# Designing a minibinder against immunity protein Imm1

The target is immunity protein Imm1 from Actinomycetota: MRYTLHWGRDNARRIATVAELDGLLSFLTTVRGRDGAPHGVDLLPAGATEGGLQLGLGHPQRAFAIWLDGAAGAGRGSYGIDDDLEAWPEPIGFDCGIEVVDFKPAWTRVTPEQAIRAATEYMVTGAKPTCLRFDANV

The starting binder is: MLSEEEILKILEEEKEALKKEYGSEDYEAEIVPVPAYDPATGREGTGYILRHRTEDGIWELVPLLNLKDLLRFR

This is the structural model for those sequences.
Amino acid sequence: MRYTLHWGRDNARRIATVAELDGLLSFLTTVRGRDGAPHGVDLLPAGATEGGLQLGLGHPQRAFAIWLDGAAGAGRGSYGIDDDLEAWPEPIGFDCGIEVVDFKPAWTRVTPEQAIRAATEYMVTGAKPTCLRFDANV
Amino acid sequence: MLSEEEILKILEEEKEALKKEYGSEDYEAEIVPVPAYDPATGREGTGYILRHRTEDGIWELVPLLNLKDLLRFR
Repeated sequence: MRYTLHWGRDNARRIATVAELDGLLSFLTTVRGRDGAPHGVDLLPAGATEGGLQLGLGHPQRAFAIWLDGAAGAGRGSYGIDDDLEAWPEPIGFDCGIEVVDFKPAWTRVTPEQAIRAATEYMVTGAKPTCLRFDANV
Repeated sequence: MLSEEEILKILEEEKEALKKEYGSEDYEAEIVPVPAYDPATGREGTGYILRHRTEDGIWELVPLLNLKDLLRFR
């Protein structure tokens, strides 16, 4: 299955293999967007305009992973949660393309490694990752 | 770690090679410096992206190997 990763102002990359995904996500973990903020990125099947998995990468300890309902698209998503991680003590800003969005402490309850693992599982299976619990009521 | 001059030379050579391959005055490609931050060390720096305009009007990252070589930290 082929995917596209989107980030920043109009950047994209078609992704066909896990190695390509890992390399690009590692690179995006180190580059910054507007105001020096870490990136929010969207991983979608090639040609799709809704659904998919969103990730926040670049903070040294915390990330986000958001599963979007493919049928509804905008406005409905669930956050990946590691129940063993407490809420981060402050918001973390991620550049989500148009603006930096402050993600509340409860929204960044996964590590970067967990977010990347979720993205890898999504690419391999085409389905909602099972390696994280997703909670729509955070 | 490559110097900025070495990185830009690599990216300019690749851009010129792609331009010749396309053979079109409509081919658009650009090298974009972006801020970088290494989460492991806390160092700030610059990353470099080569992207081109696709027929669909999207900017795609040119598939370069060794993306790590396109980062410089202070």

Every structure and outcome here is computed rather than measured, so real binding may differ.

## Around the target's F27

Binder residues I49 and L71 both rest against the target's F27. Do I49V and L71F together affect binding? They seem to: predicted binding weakens, and the starting binder remains the parent sequence. No reliable bound arrangement emerges, so we can only suspect that valine leaves a gap or that phenylalanine crowds the target's ring.

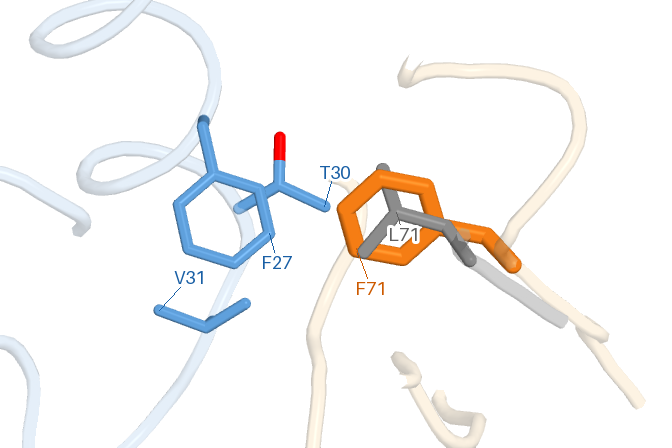
L71F beside target F27, T30 and V31, with the old side chain gray, the new one orange and target residues blue. Only one of the repeated predictions is pictured each time, with dashes for its possible hydrogen bonds; the discussion ignores those that don't recur across predictions.

Can we make D26N, in a loop without steady target contact, and I49F, against target F27, without losing binding? Yes, predicted binding improves greatly, and both edits enter the parent sequence. Binder F49 reaches target N11 as well as F27, and binder R51 gains a salt bridge to target D10. The larger ring plausibly fills space that isoleucine leaves open, though this design does not separate the edits.

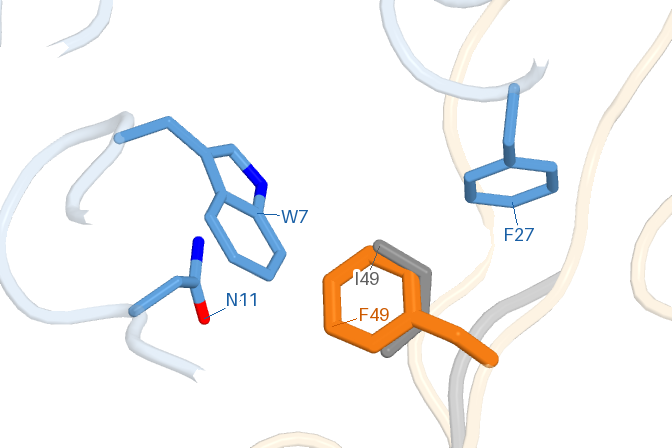
I49F with target W7, N11 and F27.

## Along the binder's strands and loops

Binder V34 touches target V31, while binder E60 forms a salt bridge with target R14. How does a design with V34E and E60G compare with the parent sequence? It is predicted to bind far more weakly, with no dependable placement on the target. A charge beside a nonpolar side chain, a lost salt bridge and a flexible glycine within a strand could each contribute.

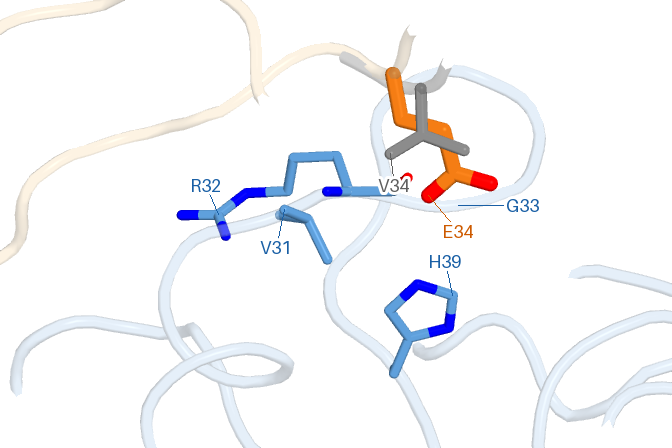
V34E with target V31, R32, G33 and H39.

Binder E44 has no lasting target contact, whereas L61 touches target W7 and R13 and shares a backbone hydrogen bond with target A12. Would E44T and L61M help or hurt? They help, by prediction, and both are carried forward. M61 keeps those contacts and adds target L24 and F27, while binder F49 now meets target W7. Methionine's longer, unbranched chain probably reaches nonpolar surface that leucine cannot.

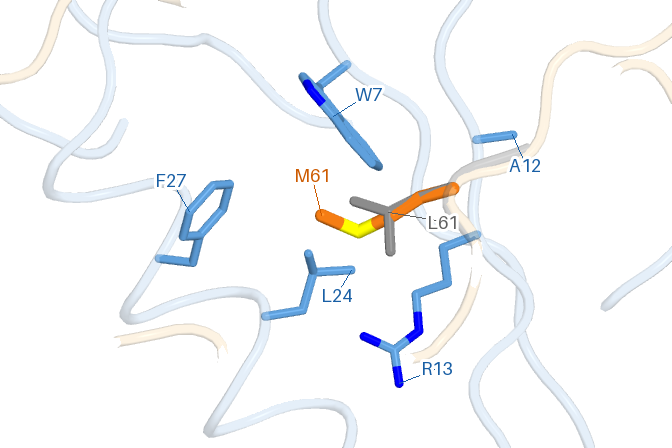
L61M with target W7, A12, R13, L24 and F27.

Binder F49 lies against target W7, N11 and F27, and binder R51 bonds with target D10 and N11. In what direction, if any, would F49I and R51G move binding? Sharply downward, in the prediction. I49 retains only target F27, and G51 has no steady partner. Target D10 picks up a salt bridge from binder R53 and a backbone hydrogen bond from binder W59, but these apparently cannot compensate.

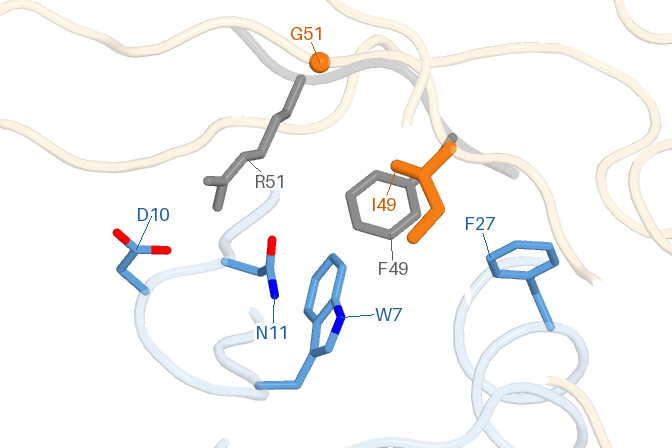
F49I and R51G with target W7, D10, N11 and F27.

Binder P39 touches target P60, and binder M61 spans target W7, R13, L24 and F27. Do P39A and M61I affect binding? They appear to: modelled binding weakens greatly. A39 still meets target P60, but I61 misses target L24 and F27, and binder F49 loses target W7. That fits a need for reach at position 61, although removing proline may also loosen its loop.

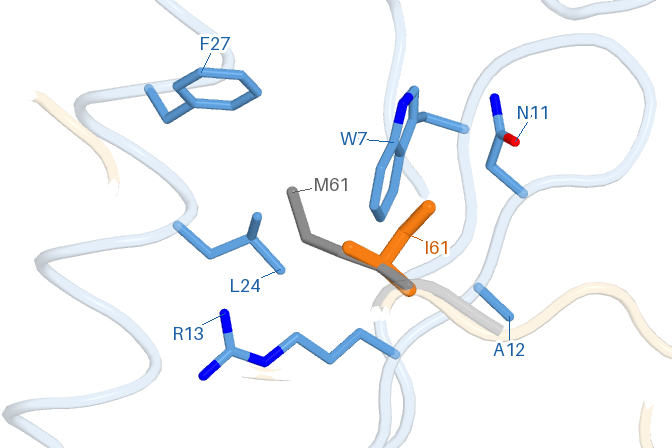
M61I with target W7, N11, A12, R13, L24 and F27.

Can we make G23P and N26D, both at binder loop positions lacking steady target contact, without losing binding? Yes, predicted binding holds about level, and the parent sequence stays as it is. Neither new residue engages the target. Since aspartate returns at little apparent cost, I49F looks the likelier source of the earlier gain.

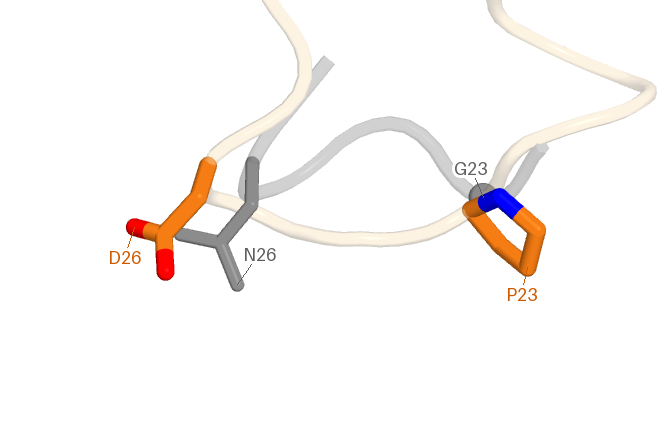
G23P and N26D, with no target residue near enough to draw.

Binder S24 has no steady target partner, while A36 sits against target T30 and V31. How does a design with S24D and A36V compare with the parent sequence? Its expected binding is much weaker. D24 stays unengaged and V36 keeps the same neighbors, but binder L67 loses target L24. Perhaps the bulkier valine shifts how the binder sits.

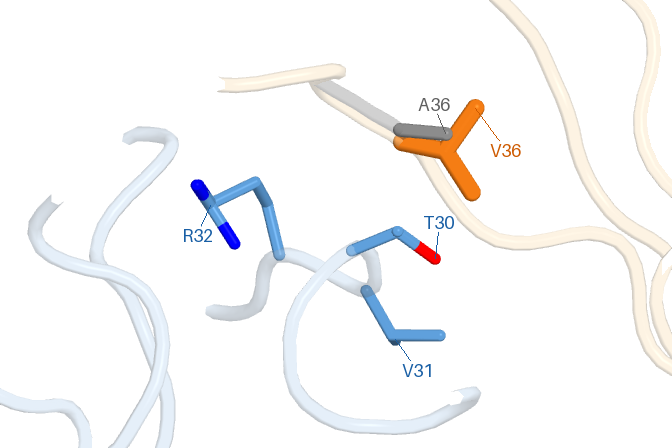
A36V with target T30, V31 and R32.

## Facing the target's helix and nearby strands

Binder M61 reaches from target W7 and R13 to L24 and F27, and binder P63 only grazes target R13. Would M61Y and P63E help or hurt? They are predicted to hurt badly, leaving no convincing complex. A rigid tyrosine may not fit where methionine bends, or the loop may need proline's constraint.

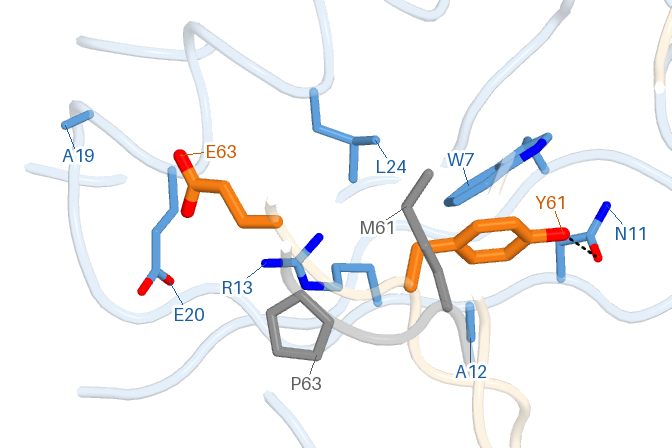
M61Y and P63E with target residues including W7, R13, E20 and L24.

Binder F49 contacts target W7, N11 and F27, while binder L67 covers target L24 and F27. Which way, if any, would F49Y and L67K move binding? Steeply downward, by prediction, with the binder's position unresolved. Both edits bring polar groups to a largely nonpolar patch, where shedding their water is probably costly.

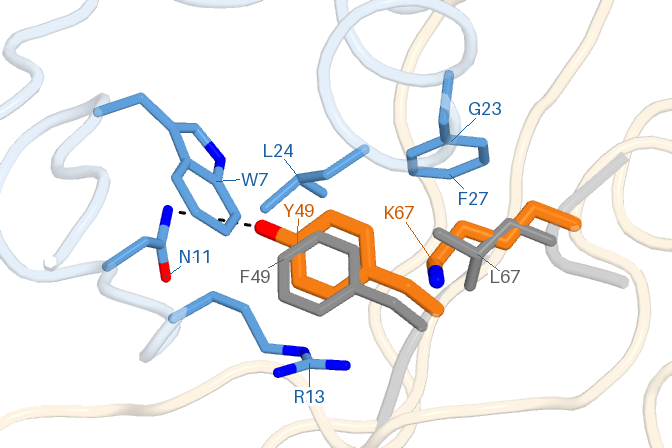
F49Y and L67K with target residues including W7, N11, L24 and F27.

Binder L71 leans on target F27 and T30, and binder F73 also meets target T30. Do L71V and F73N affect binding? It seems so: computed binding falls a long way, and no trustworthy arrangement appears. Both side chains shrink and one turns polar, which may uncover this part of the target's helix.

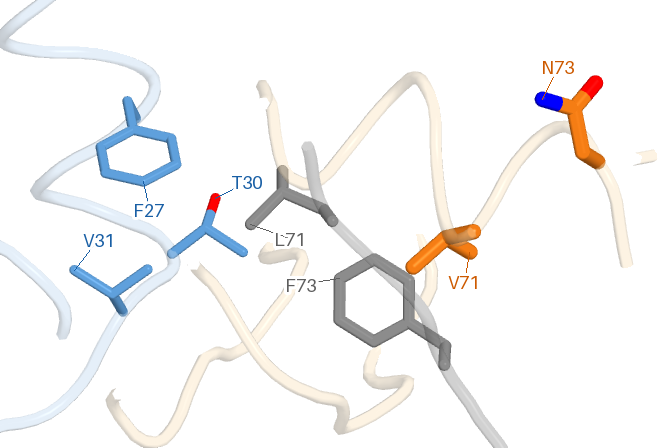
L71V and F73N, laid onto the parent sequence's pose, with target F27, T30 and V31.

Binder Y48 just brushes target F27, while binder R51 pairs with target D10 and hydrogen bonds to target N11. Can we make Y48H and R51W without losing binding? No, binding is expected to drop severely, and the placement becomes uncertain. Tryptophan cannot supply arginine's positive charge, a plausible cause, though histidine could also disturb the binder's fold.

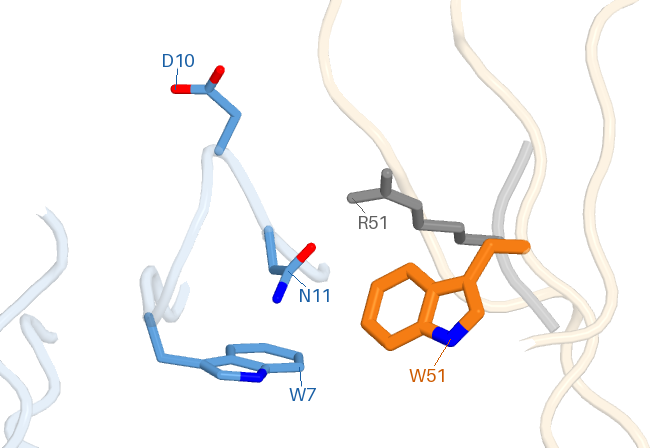
R51W with target W7, D10 and N11.

Binder A36 adjoins target T30 and V31, and binder M61 lies across target W7, R13, L24 and F27. How does a design with A36R and M61Q compare with the parent sequence? It binds far more weakly in the prediction, without a clear docking position. Arginine may be too large for alanine's place, while glutamine offers roughly methionine's length without its nonpolar tip.

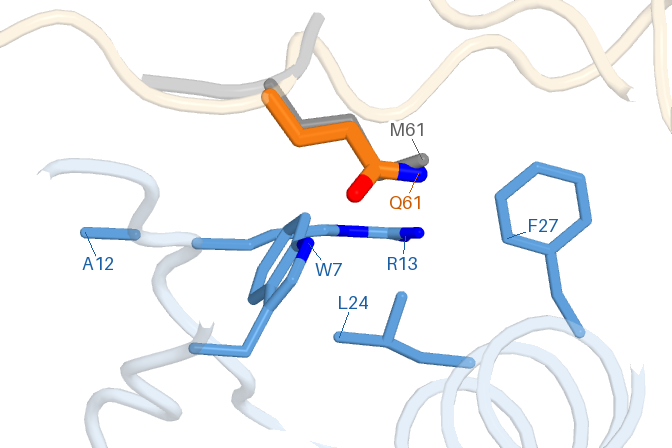
M61Q, laid onto the parent sequence's pose, with target W7, A12, R13, L24 and F27.

## Where the backbones meet

Binder P35 rests on target R32, with a hydrogen bond between their backbones, and binder F49 meets target W7, N11 and F27. Would P35F and F49T help or hurt? They hurt modelled binding greatly, and the complex is poorly defined. Threonine probably cannot fill the ring's space, and replacing proline may alter the strand's shape.

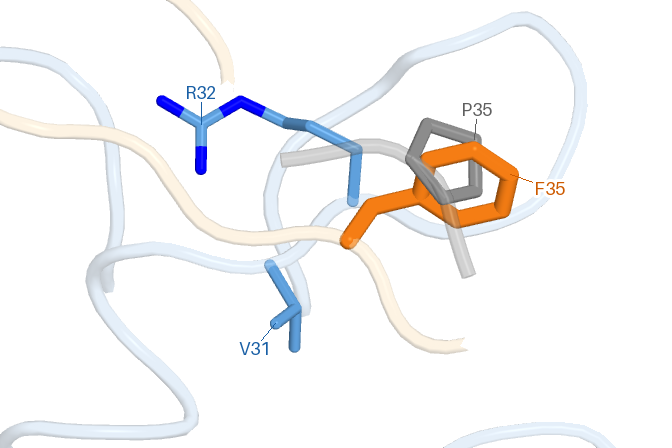
P35F, laid onto the parent sequence's pose, with target V31 and R32.

Binder A36 touches target T30 and V31, and binder L71 touches target F27 and T30. In what direction, if any, would A36S and L71E move binding? Far downward, by prediction, with no reliable structure to inspect. A hydroxyl and a negative charge may both be poor matches for these mostly nonpolar contacts.

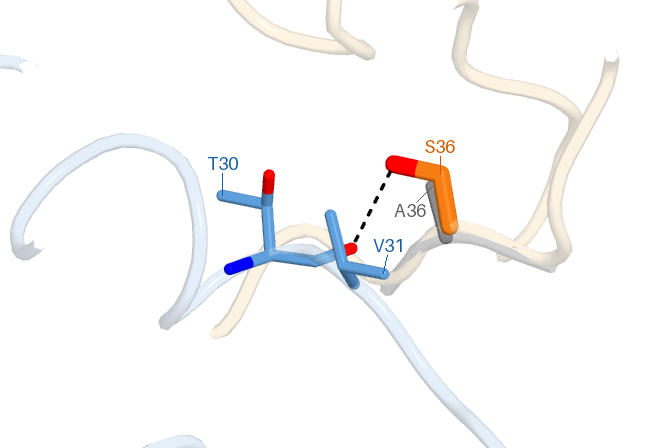
A36S with target T30 and V31.

Binder W59 makes a backbone hydrogen bond with target A12, while binder L71 sits on target F27 and T30. Do W59K and L71M affect binding? Apparently so: expected binding weakens greatly, and the binder finds no settled placement. Lysine could make the same backbone bond, so the cause may be tryptophan's lost bulk or methionine's different shape.

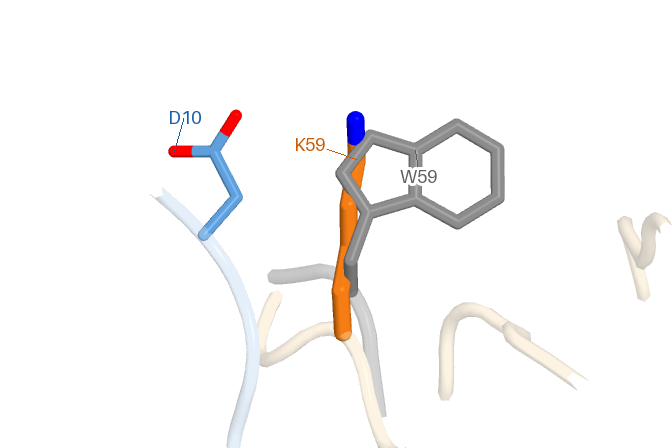
W59K beside target D10.

## Around the binder's third strand and the adjoining loop

Neither binder L64, in a loop, nor R72, in the fourth strand, steadily touches the target. Can we make L64Y and R72V without losing binding? Yes, predicted binding improves, and both edits join the parent sequence. The new residues make no steady target contact either, so the contacts do not explain the gain.

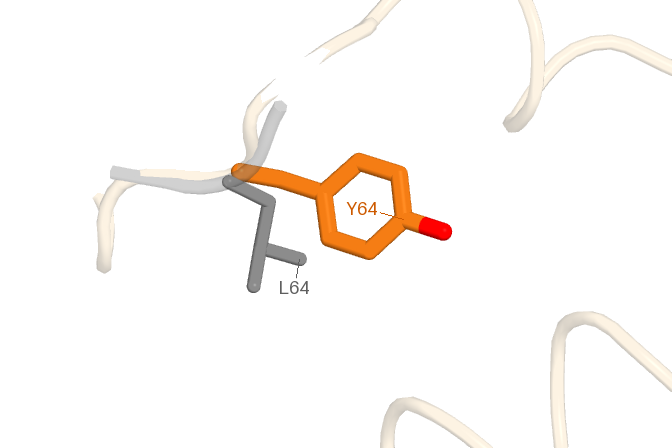
L64Y, with no target residue near enough to draw.

Binder R51 engages target D10 and N11, and binder P63 lightly touches target R13. How does a design with R51G and P63V compare with the parent sequence? Its computed binding is much weaker, and its position is in doubt. Every design that replaces R51 fares poorly, suggesting that its polar contacts matter, although another edit always accompanies the loss.

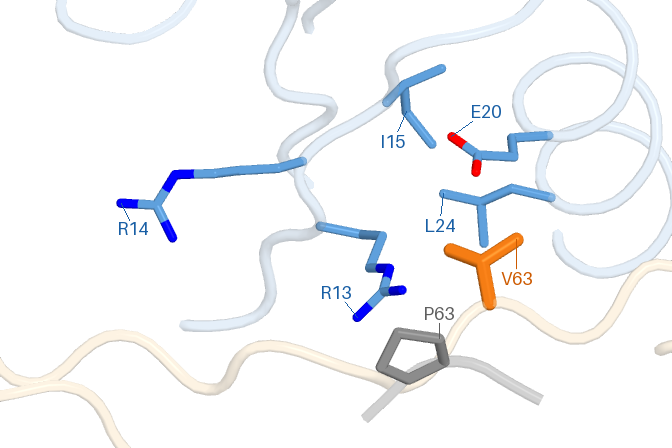
P63V with target R13, R14, I15, E20 and L24.

Binder V34 meets target V31, and binder M61 meets target W7, R13, L24 and F27. Would V34I and M61L help or hurt? They are predicted to hurt greatly. I34 still touches target V31, and L61 keeps the backbone bond to target A12 but loses target L24 and F27. Methionine's reach again looks important, though extra bulk at position 34 may contribute.

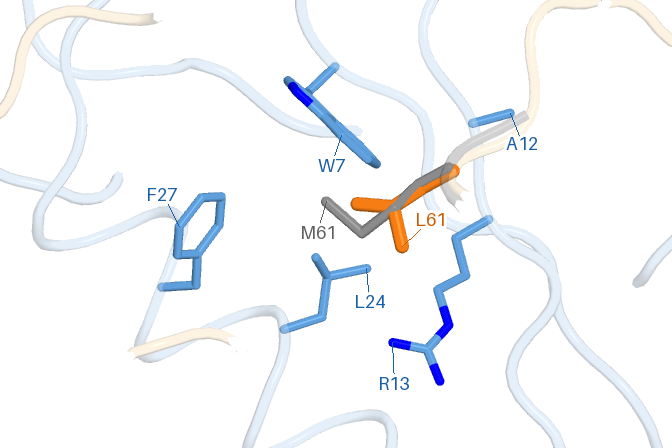
M61L with target W7, A12, R13, L24 and F27.

## What Imm1 asks of a binder

The best design carries D26N, E44T, I49F, L61M, L64Y and R72V, and is predicted to bind far better than the start, through a confidently modelled interface: MLSEEEILKILEEEKEALKKEYGSENYEAEIVPVPAYDPATGRTGTGYFLRHRTEDGIWEMVPYLNLKDLLVFR

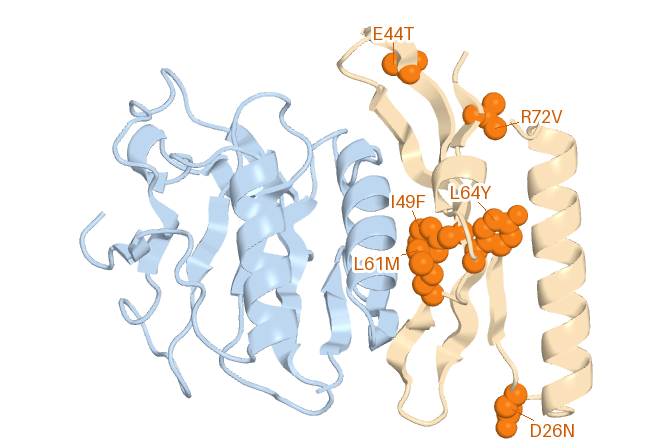
The whole final complex, with the target pale blue, the binder pale orange and side chains that differ from the start as orange spheres.

The predictions favor nonpolar cover over target W7, L24, F27 and T30. The binder supplies it with phenylalanine at 49, long and flexible methionine at 61, leucines at 67 and 71, and phenylalanine at 73. Beside this patch they favor complementary charges, with binder R51 facing target D10 and binder E60 facing target R14.

Backbone hydrogen bonds flank the patch, joining binder P35 and Y37 to target R32 and T30, and binder W59 and M61 to target A12. Along these strands the predictions favor keeping valine at 34, a small alanine at 36 and tryptophan at 59.

They disfavor polar or charged groups at the nonpolar contacts, smaller residues at 49, branched ones at 61, added bulk at 36 and the loss of arginine at 51. Because the edits come in pairs, each preference for a single position remains an inference.